Q: How does a binder cover nonpolar side chains while also satisfying the charges and backbone groups beside them? That is the problem at this site on the acyl-coenzyme A thioesterase THEM4 from Vibrionales. The binder is a nanobody, numbered sequentially rather than by an antibody scheme.

Target: MLIQRPENHLSCVICGEKKSDNELGLTFNVEKEGVVSTTFTPTNVVQGYQGVMHGGMICSLLDSAMTNCLFSLGVHAMTADLNVRFIHPVPLDQPITILGEFIQQRRGIYQLSSSLTHLGVKLATATAKFVVPKS

Starting nanobody: EVQLVESGGGVVQPGGSLRLSCAASGFDDDPLTMYWYRQAAGIERELIARIFKDGSTDYVDSVKGRFTISRDNSENTMYLQMNSLRAEDTGLYYCAASFSPPSSYRLERYWGQGTLVTVSS

A: Initially, binder Leu32, Phe52 and Leu107 cover the target's Leu73 and Phe102, while binder Tyr35, Ser98 and Arg109 engage its Glu33. However plausible, the structures and binding effects here are all predictions, not measurements. Each round builds on the reference, the best design so far.

Q: Do D29M and Y35F bring about stronger binding than the starting design's?

A: No, predicted binding weakens greatly. Binder Asp29 hydrogen-bonds to the backbone of target Arg107, and binder Tyr35 to target Glu33. The substitutions remove both polar groups, a plausible cost, though the variant cannot be placed reliably.

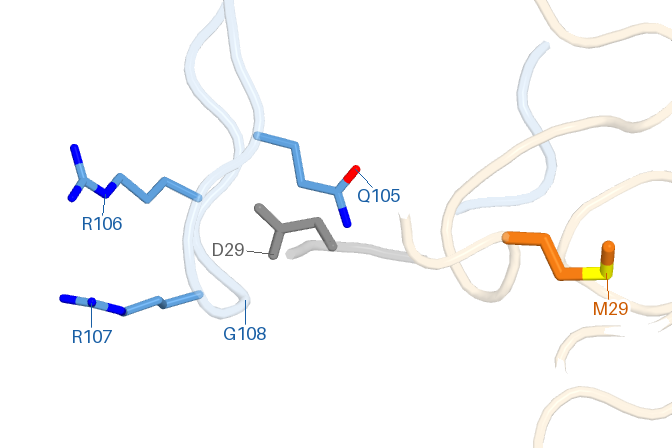
D29M beside target Gln105, Arg106 and Arg107, with the old side chain gray, the new one orange and target residues blue. Here and below, any dashes link polar atoms that lie close in one sampled model; the discussion ignores those that don't recur across predictions.

Q: For K53L with D54G, which way does binding move?

A: Downward: modelled binding deteriorates, so the starting design stays. In CDR2, Lys53 only grazes the target, but Asp54 hydrogen-bonds to target Gly74 and His76. Glycine may sacrifice the His76 bond and loosen the loop, although the new arrangement is uncertain.

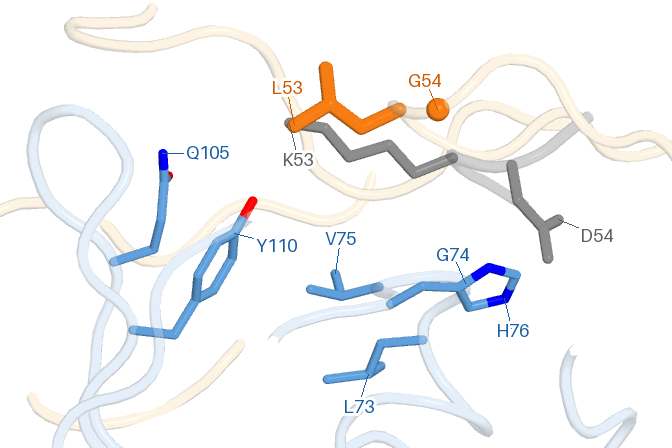
K53L and D54G near target Leu73, Gly74, Val75 and His76.

Q: Is the K53A and Y105R variant a poorer binder?

A: No, it is predicted to be better, and becomes the reference. Binder Ala53 gains a backbone hydrogen bond with target Leu73 and rests against Gly74, perhaps because a small side chain lets the loop approach. In CDR3, Arg105 lies against target Ile103, which tyrosine hardly reaches. Binder Arg106 loses its salt bridge to target Glu101. Either substitution could drive the gain.

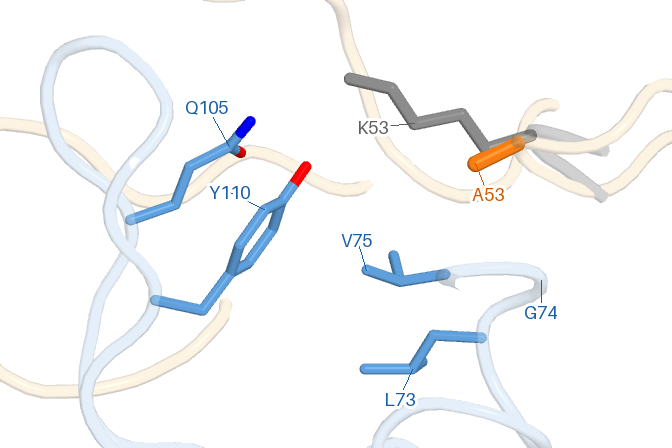
K53A near target Leu73, Gly74 and Val75.

Q: Do D54G and S100T strengthen binding?

A: No, computed binding is far weaker, with no dependable placement. In the reference, binder Asp54 holds target Gly74 and His76, while binder Ser100 fits against target Phe102 and Gln104. Losing aspartate is again suspect, but threonine's extra methyl could also crowd the strand.

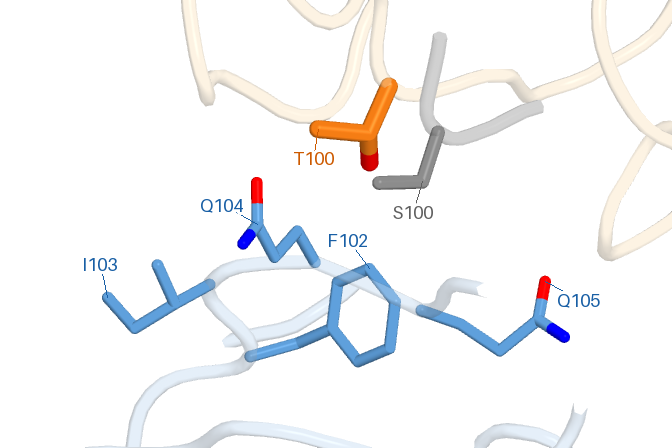
S100T beside target Phe102 through Gln105.

Q: In which direction do T33W and Y35K take binding?

A: Sharply downward, in the prediction. In CDR1, Thr33 skims target Glu33 and Leu73, and Tyr35 hydrogen-bonds to that glutamate. Lysine could pair with the acid in principle, but no convincing complex emerges. Tryptophan may be too bulky, or the tyrosine ring may be missed.

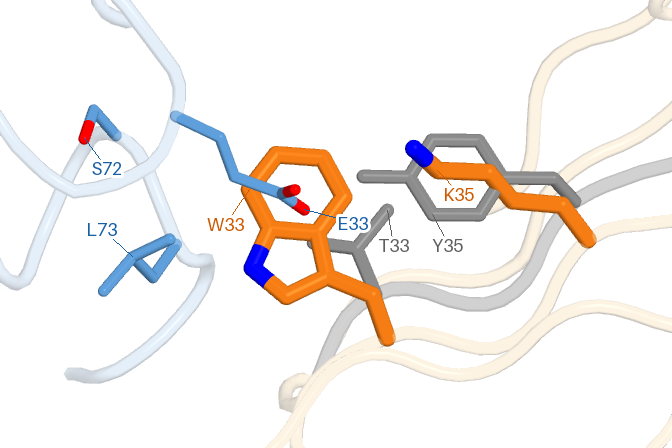
T33W and Y35K near target Glu33, Ser72 and Leu73.

Q: Does combining F52L and R106G make a poorer binder?

A: Yes, a far poorer one is predicted. Binder Phe52 lies against target Met1 and Leu73, and binder Arg106 pairs its backbone with target Ile103. Leucine remains nonpolar and glycine can still make backbone bonds, so these contacts do not readily explain why the variant finds no clear position.

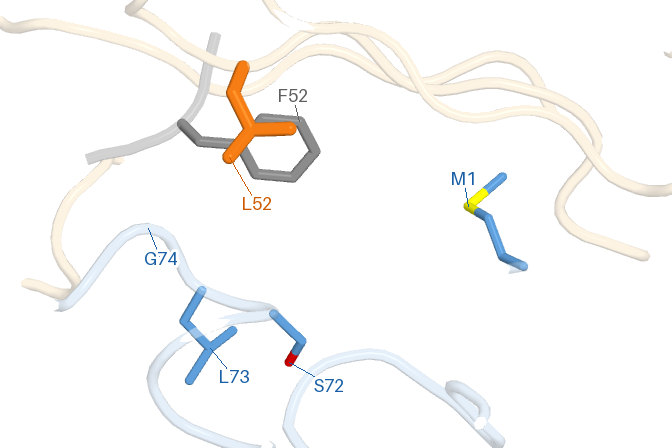
F52L near target Met1, Leu73 and Gly74.

Q: Does stronger binding result from D30N with S100R?

A: No, expected binding falls steeply. Binder Asp30 only brushes target Gln105, whereas binder Ser100 sits directly against Phe102 and Gln104 on the target strand. A long, charged arginine may not fit there, though no trustworthy structure confirms this.

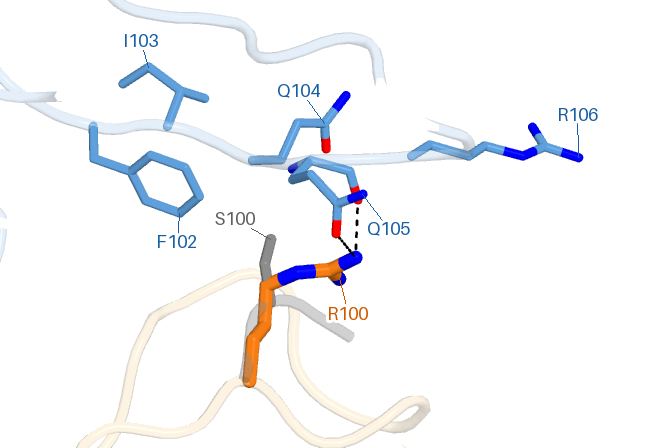
S100R beside target Phe102 through Arg106.

Q: What is the direction of change for F99Y with R106G?

A: Downward by a wide margin in the model, with the geometry unresolved. Binder Phe99 has no lasting target contact, so an added hydroxyl might act through loop shape. Glycine adds flexibility where the binder's backbone meets target Ile103, but neither substitution can be singled out.

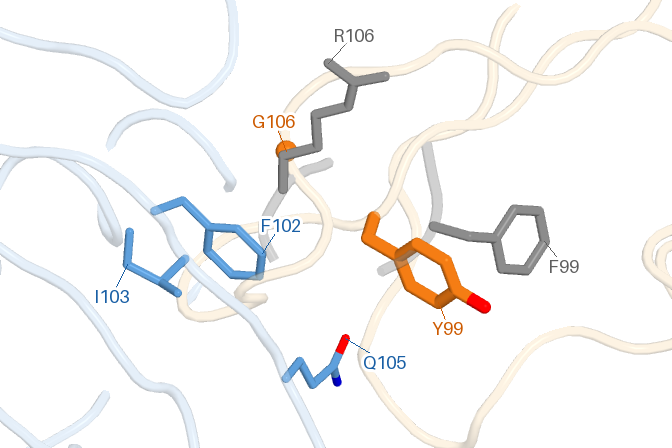
F99Y and R106G with target Phe102, Ile103 and Gln105.

Q: Is S104I with R106G poorer than the reference?

A: Yes, its predicted binding is much poorer. Binder Ser104 lightly touches target Ile103 and Gln104, near the backbone bond made by binder Arg106. Adding a branched side chain while removing a long one might reshape CDR3, but the new contacts are too uncertain to tell.

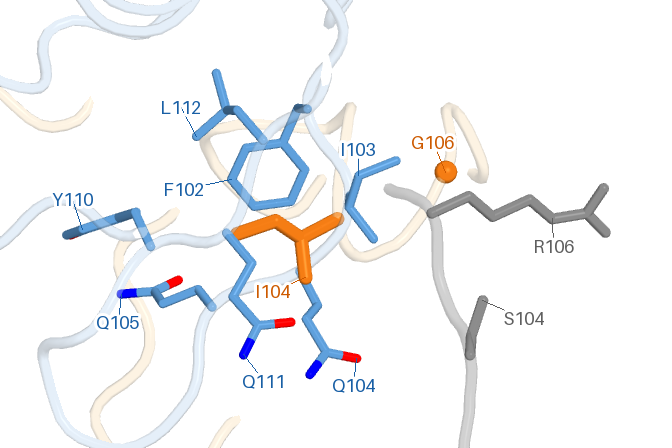
S104I and R106G near target Phe102, Ile103, Gln104 and Gln105.

Q: Do S56G and S104I tighten binding?

A: No, modelled binding weakens severely, and no reliable fit appears. Binder Ser56 makes no steady target contact and Ser104 is marginal, so lost contacts offer little explanation. S104I recurs in poor variants, though never alone.

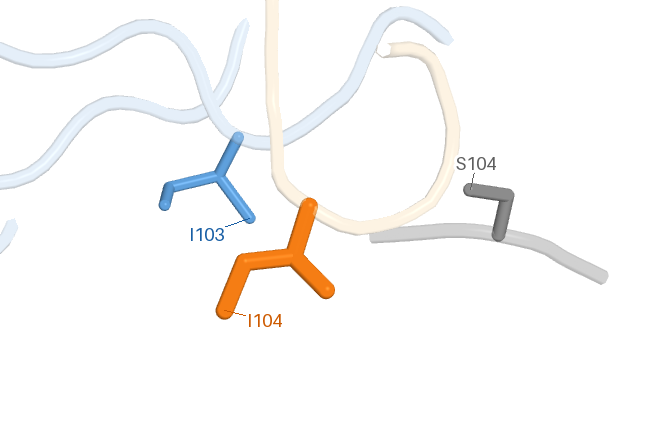
S104I beside target Ile103.

Q: Which way does binding go with T33L and L107K?

A: Far downward, as computed. Binder Thr33 hardly meets the target, but binder Leu107 nestles among target Leu73, Phe102 and Glu33. Lysine would bring a charge into a largely nonpolar spot, probably costing more than the glutamate repays. That is an inference, since its placement is unresolved.

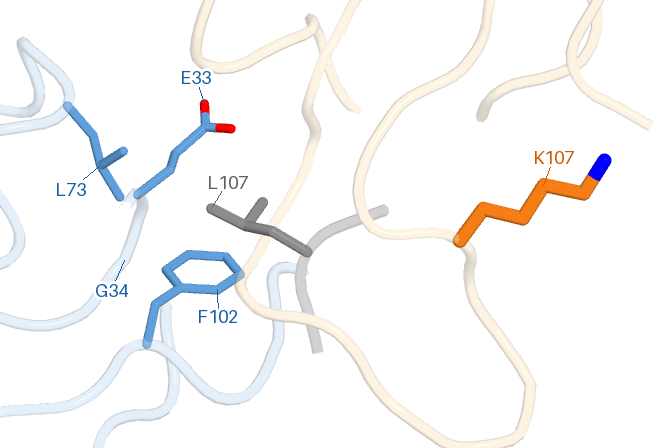
L107K among target Glu33, Leu73 and Phe102.

Q: Is the D54Q and L107M variant a weaker binder?

A: Yes, it is expected to be much weaker, and has no settled orientation. Glutamine lengthens and neutralizes the side chain facing target His76. Methionine keeps the nonpolar character facing target Leu73 and Phe102 but loses leucine's branching. Shape or charge may therefore matter at one or both positions.

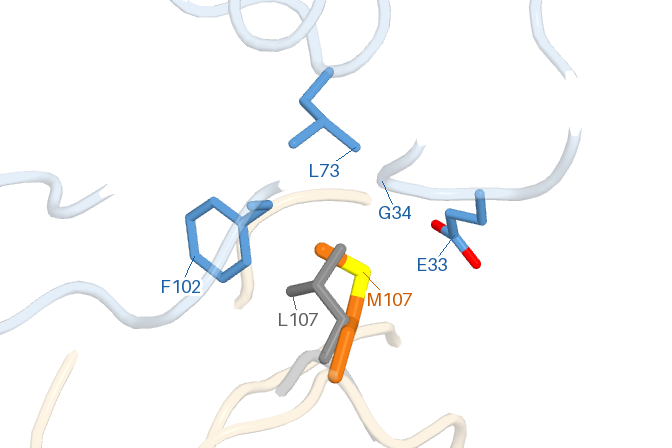
L107M among target Glu33, Leu73 and Phe102.

Q: Do T33V and R106G bring about stronger binding?

A: Yes, stronger binding is predicted, and both join the reference. Binder Val33 packs against target Leu73, which threonine only skims; swapping a hydroxyl for a methyl plausibly suits that leucine without adding bulk. Binder Gly106 keeps the backbone bond to target Ile103, and binder Ser100 gains contact with target Gln105. The arginine is thus dispensable here, and the earlier losses with R106G seem to depend on its partners.

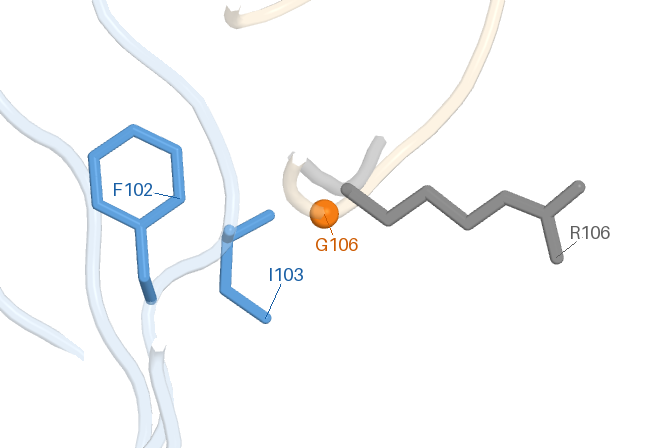
R106G beside target Phe102 and Ile103.

Q: For S100T with P102G, where does binding head?

A: Downward: computed binding deteriorates. Binder Ser100 touches target Phe102 and Gln105 and hydrogen-bonds to the latter's backbone, whereas threonine contacts only target Gln104. Binder Pro102 has a backbone hydrogen bond to target Arg106, while glycine holds no steady contact. Added bulk or lost rigidity could be responsible.

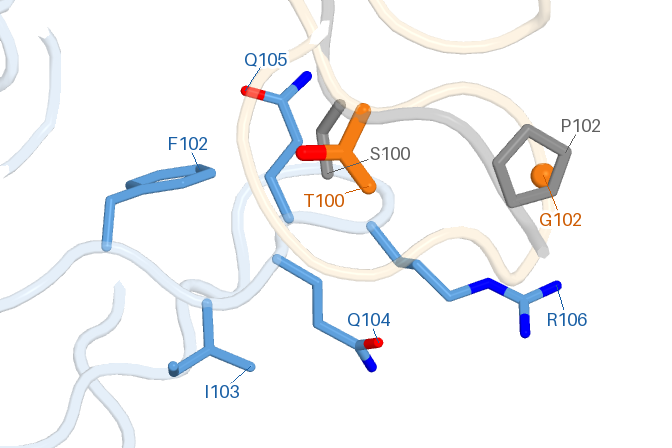
S100T and P102G along target Phe102 through Arg106.

Q: Do R50F and L107Y give a poorer binder?

A: Yes, far poorer in the prediction, with no credible placement. Binder Arg50 only grazes target Met1, while binder Leu107 fills the space between target Glu33, Leu73 and Phe102. Tyrosine may be too large and rigid for it.

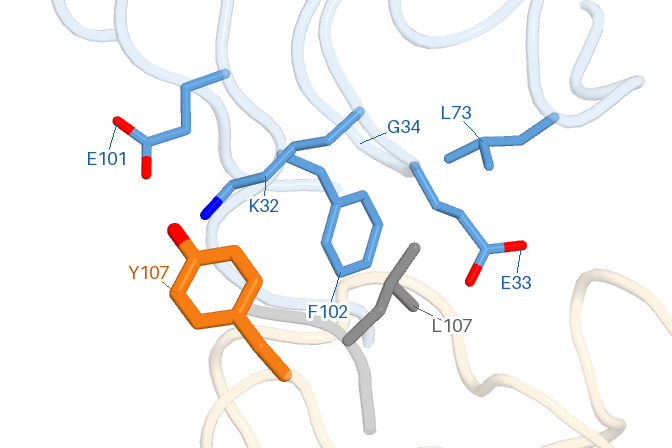
L107Y among target Glu33, Leu73, Glu101 and Phe102.

Q: Is binding stronger with A53V and P101E?

A: No, modelled binding weakens. Binder Val53 loses alanine's backbone bond to target Leu73, and binder Val33 also loses its packing there. Binder Asp54 gives up its backbone bond to target Gly74 and its packing against His76. The new glutamate merely brushes target Gln104, where proline has no steady contact, so valine pushing CDR2 away seems the likelier cause.

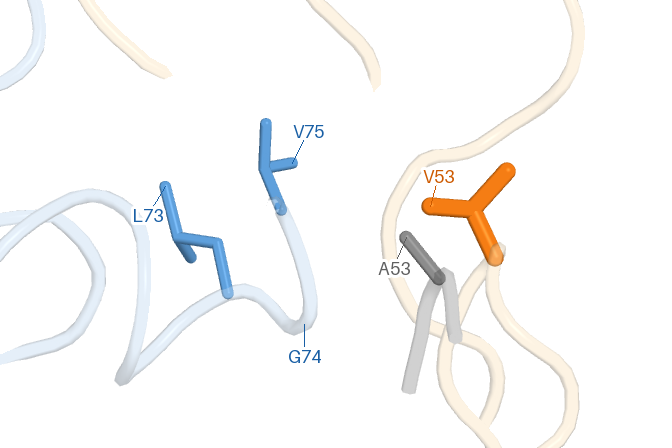
A53V beside target Leu73, Gly74 and Val75.

Q: In which direction do F52L and P101D move binding?

A: Upward: predicted binding improves, making this the reference. Binder Leu52 keeps phenylalanine's contact with target Leu73 and adds Gly74, while binder Asp101 just reaches target Gln104. Elsewhere, binder Arg50 settles against target Met1, and binder Arg105 hydrogen-bonds to target Ser113. The credit cannot be divided. F52L and R106G, which fare badly as an earlier pair, now coexist, suggesting that the surrounding residues matter.

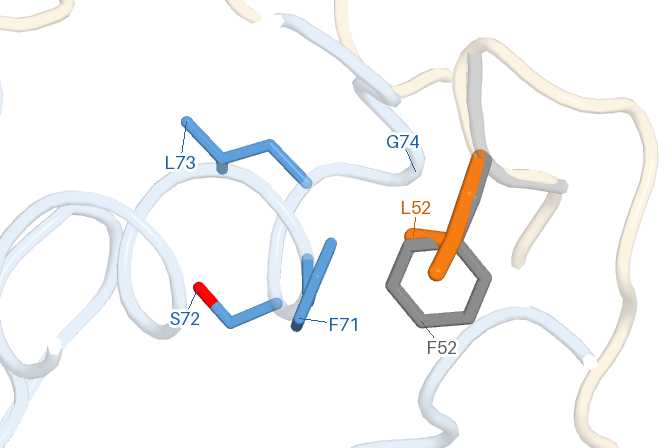
F52L near target Phe71, Ser72, Leu73 and Gly74.

Q: Is the Y35K and S100Q variant a poorer binder?

A: Yes, it is predicted to be far poorer. Binder Lys35 replaces tyrosine's hydrogen bond to target Glu33 with a salt bridge, and binder Val33 gains contact there too. But binder Gln100, lying against target Phe102 and Gln104, lacks serine's bond to the Gln105 backbone. Binder Asp29 also loses its packing with target Arg106, and binder Arg105 its bond to target Ser113. The salt bridge apparently cannot offset a disturbed fit along the strand.

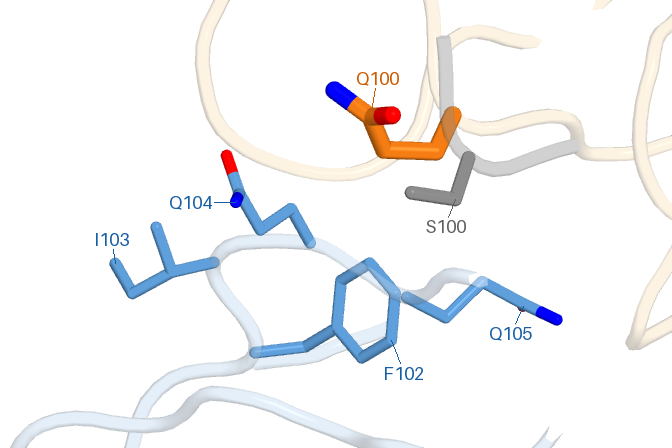
S100Q beside target Phe102 through Gln105.

Q: Which design is best overall?

A: The one carrying T33V, F52L, K53A, P101D, Y105R and R106G. It is predicted to bind far better than the start, with a confidently modelled interface.

Its sequence: EVQLVESGGGVVQPGGSLRLSCAASGFDDDPLVMYWYRQAAGIERELIARILADGSTDYVDSVKGRFTISRDNSENTMYLQMNSLRAEDTGLYYCAASFSDPSSRGLERYWGQGTLVTVSS

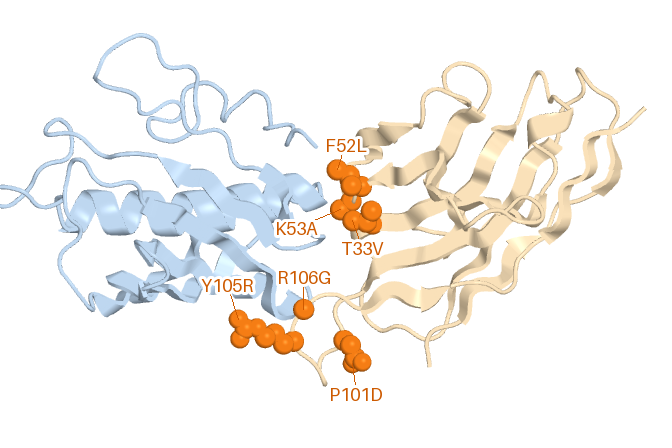
The final complex, with the target pale blue, the binder pale orange and side chains that differ from the start as orange spheres.

Q: What does this target want from a binder?

A: The predictions favor close backbone pairing supported by compact side chains. Around target Leu73, Gly74 and His76, that means modest nonpolar residues like binder Val33 and Leu52, a small Ala53, and the hydrogen-bonding Asp54. Target Phe102 takes binder Leu32 and Leu107.

Along the target strand, they favor the binder's small, polar Ser100, the backbone bond from its Gly106, and its Arg105, which reaches target Glu101, Ile103 and Ser113. Binder Asp29 holds the backbone of target Arg107, while binder Tyr35, Ser98 and Arg109 supply polar partners for target Glu33.

They disfavor enlarging binder Ala53 or Ser100, replacing its Asp54, Tyr35 or Leu107, and putting large residues at its position 33. Because the substitutions come in pairs, each of these cautions remains an inference.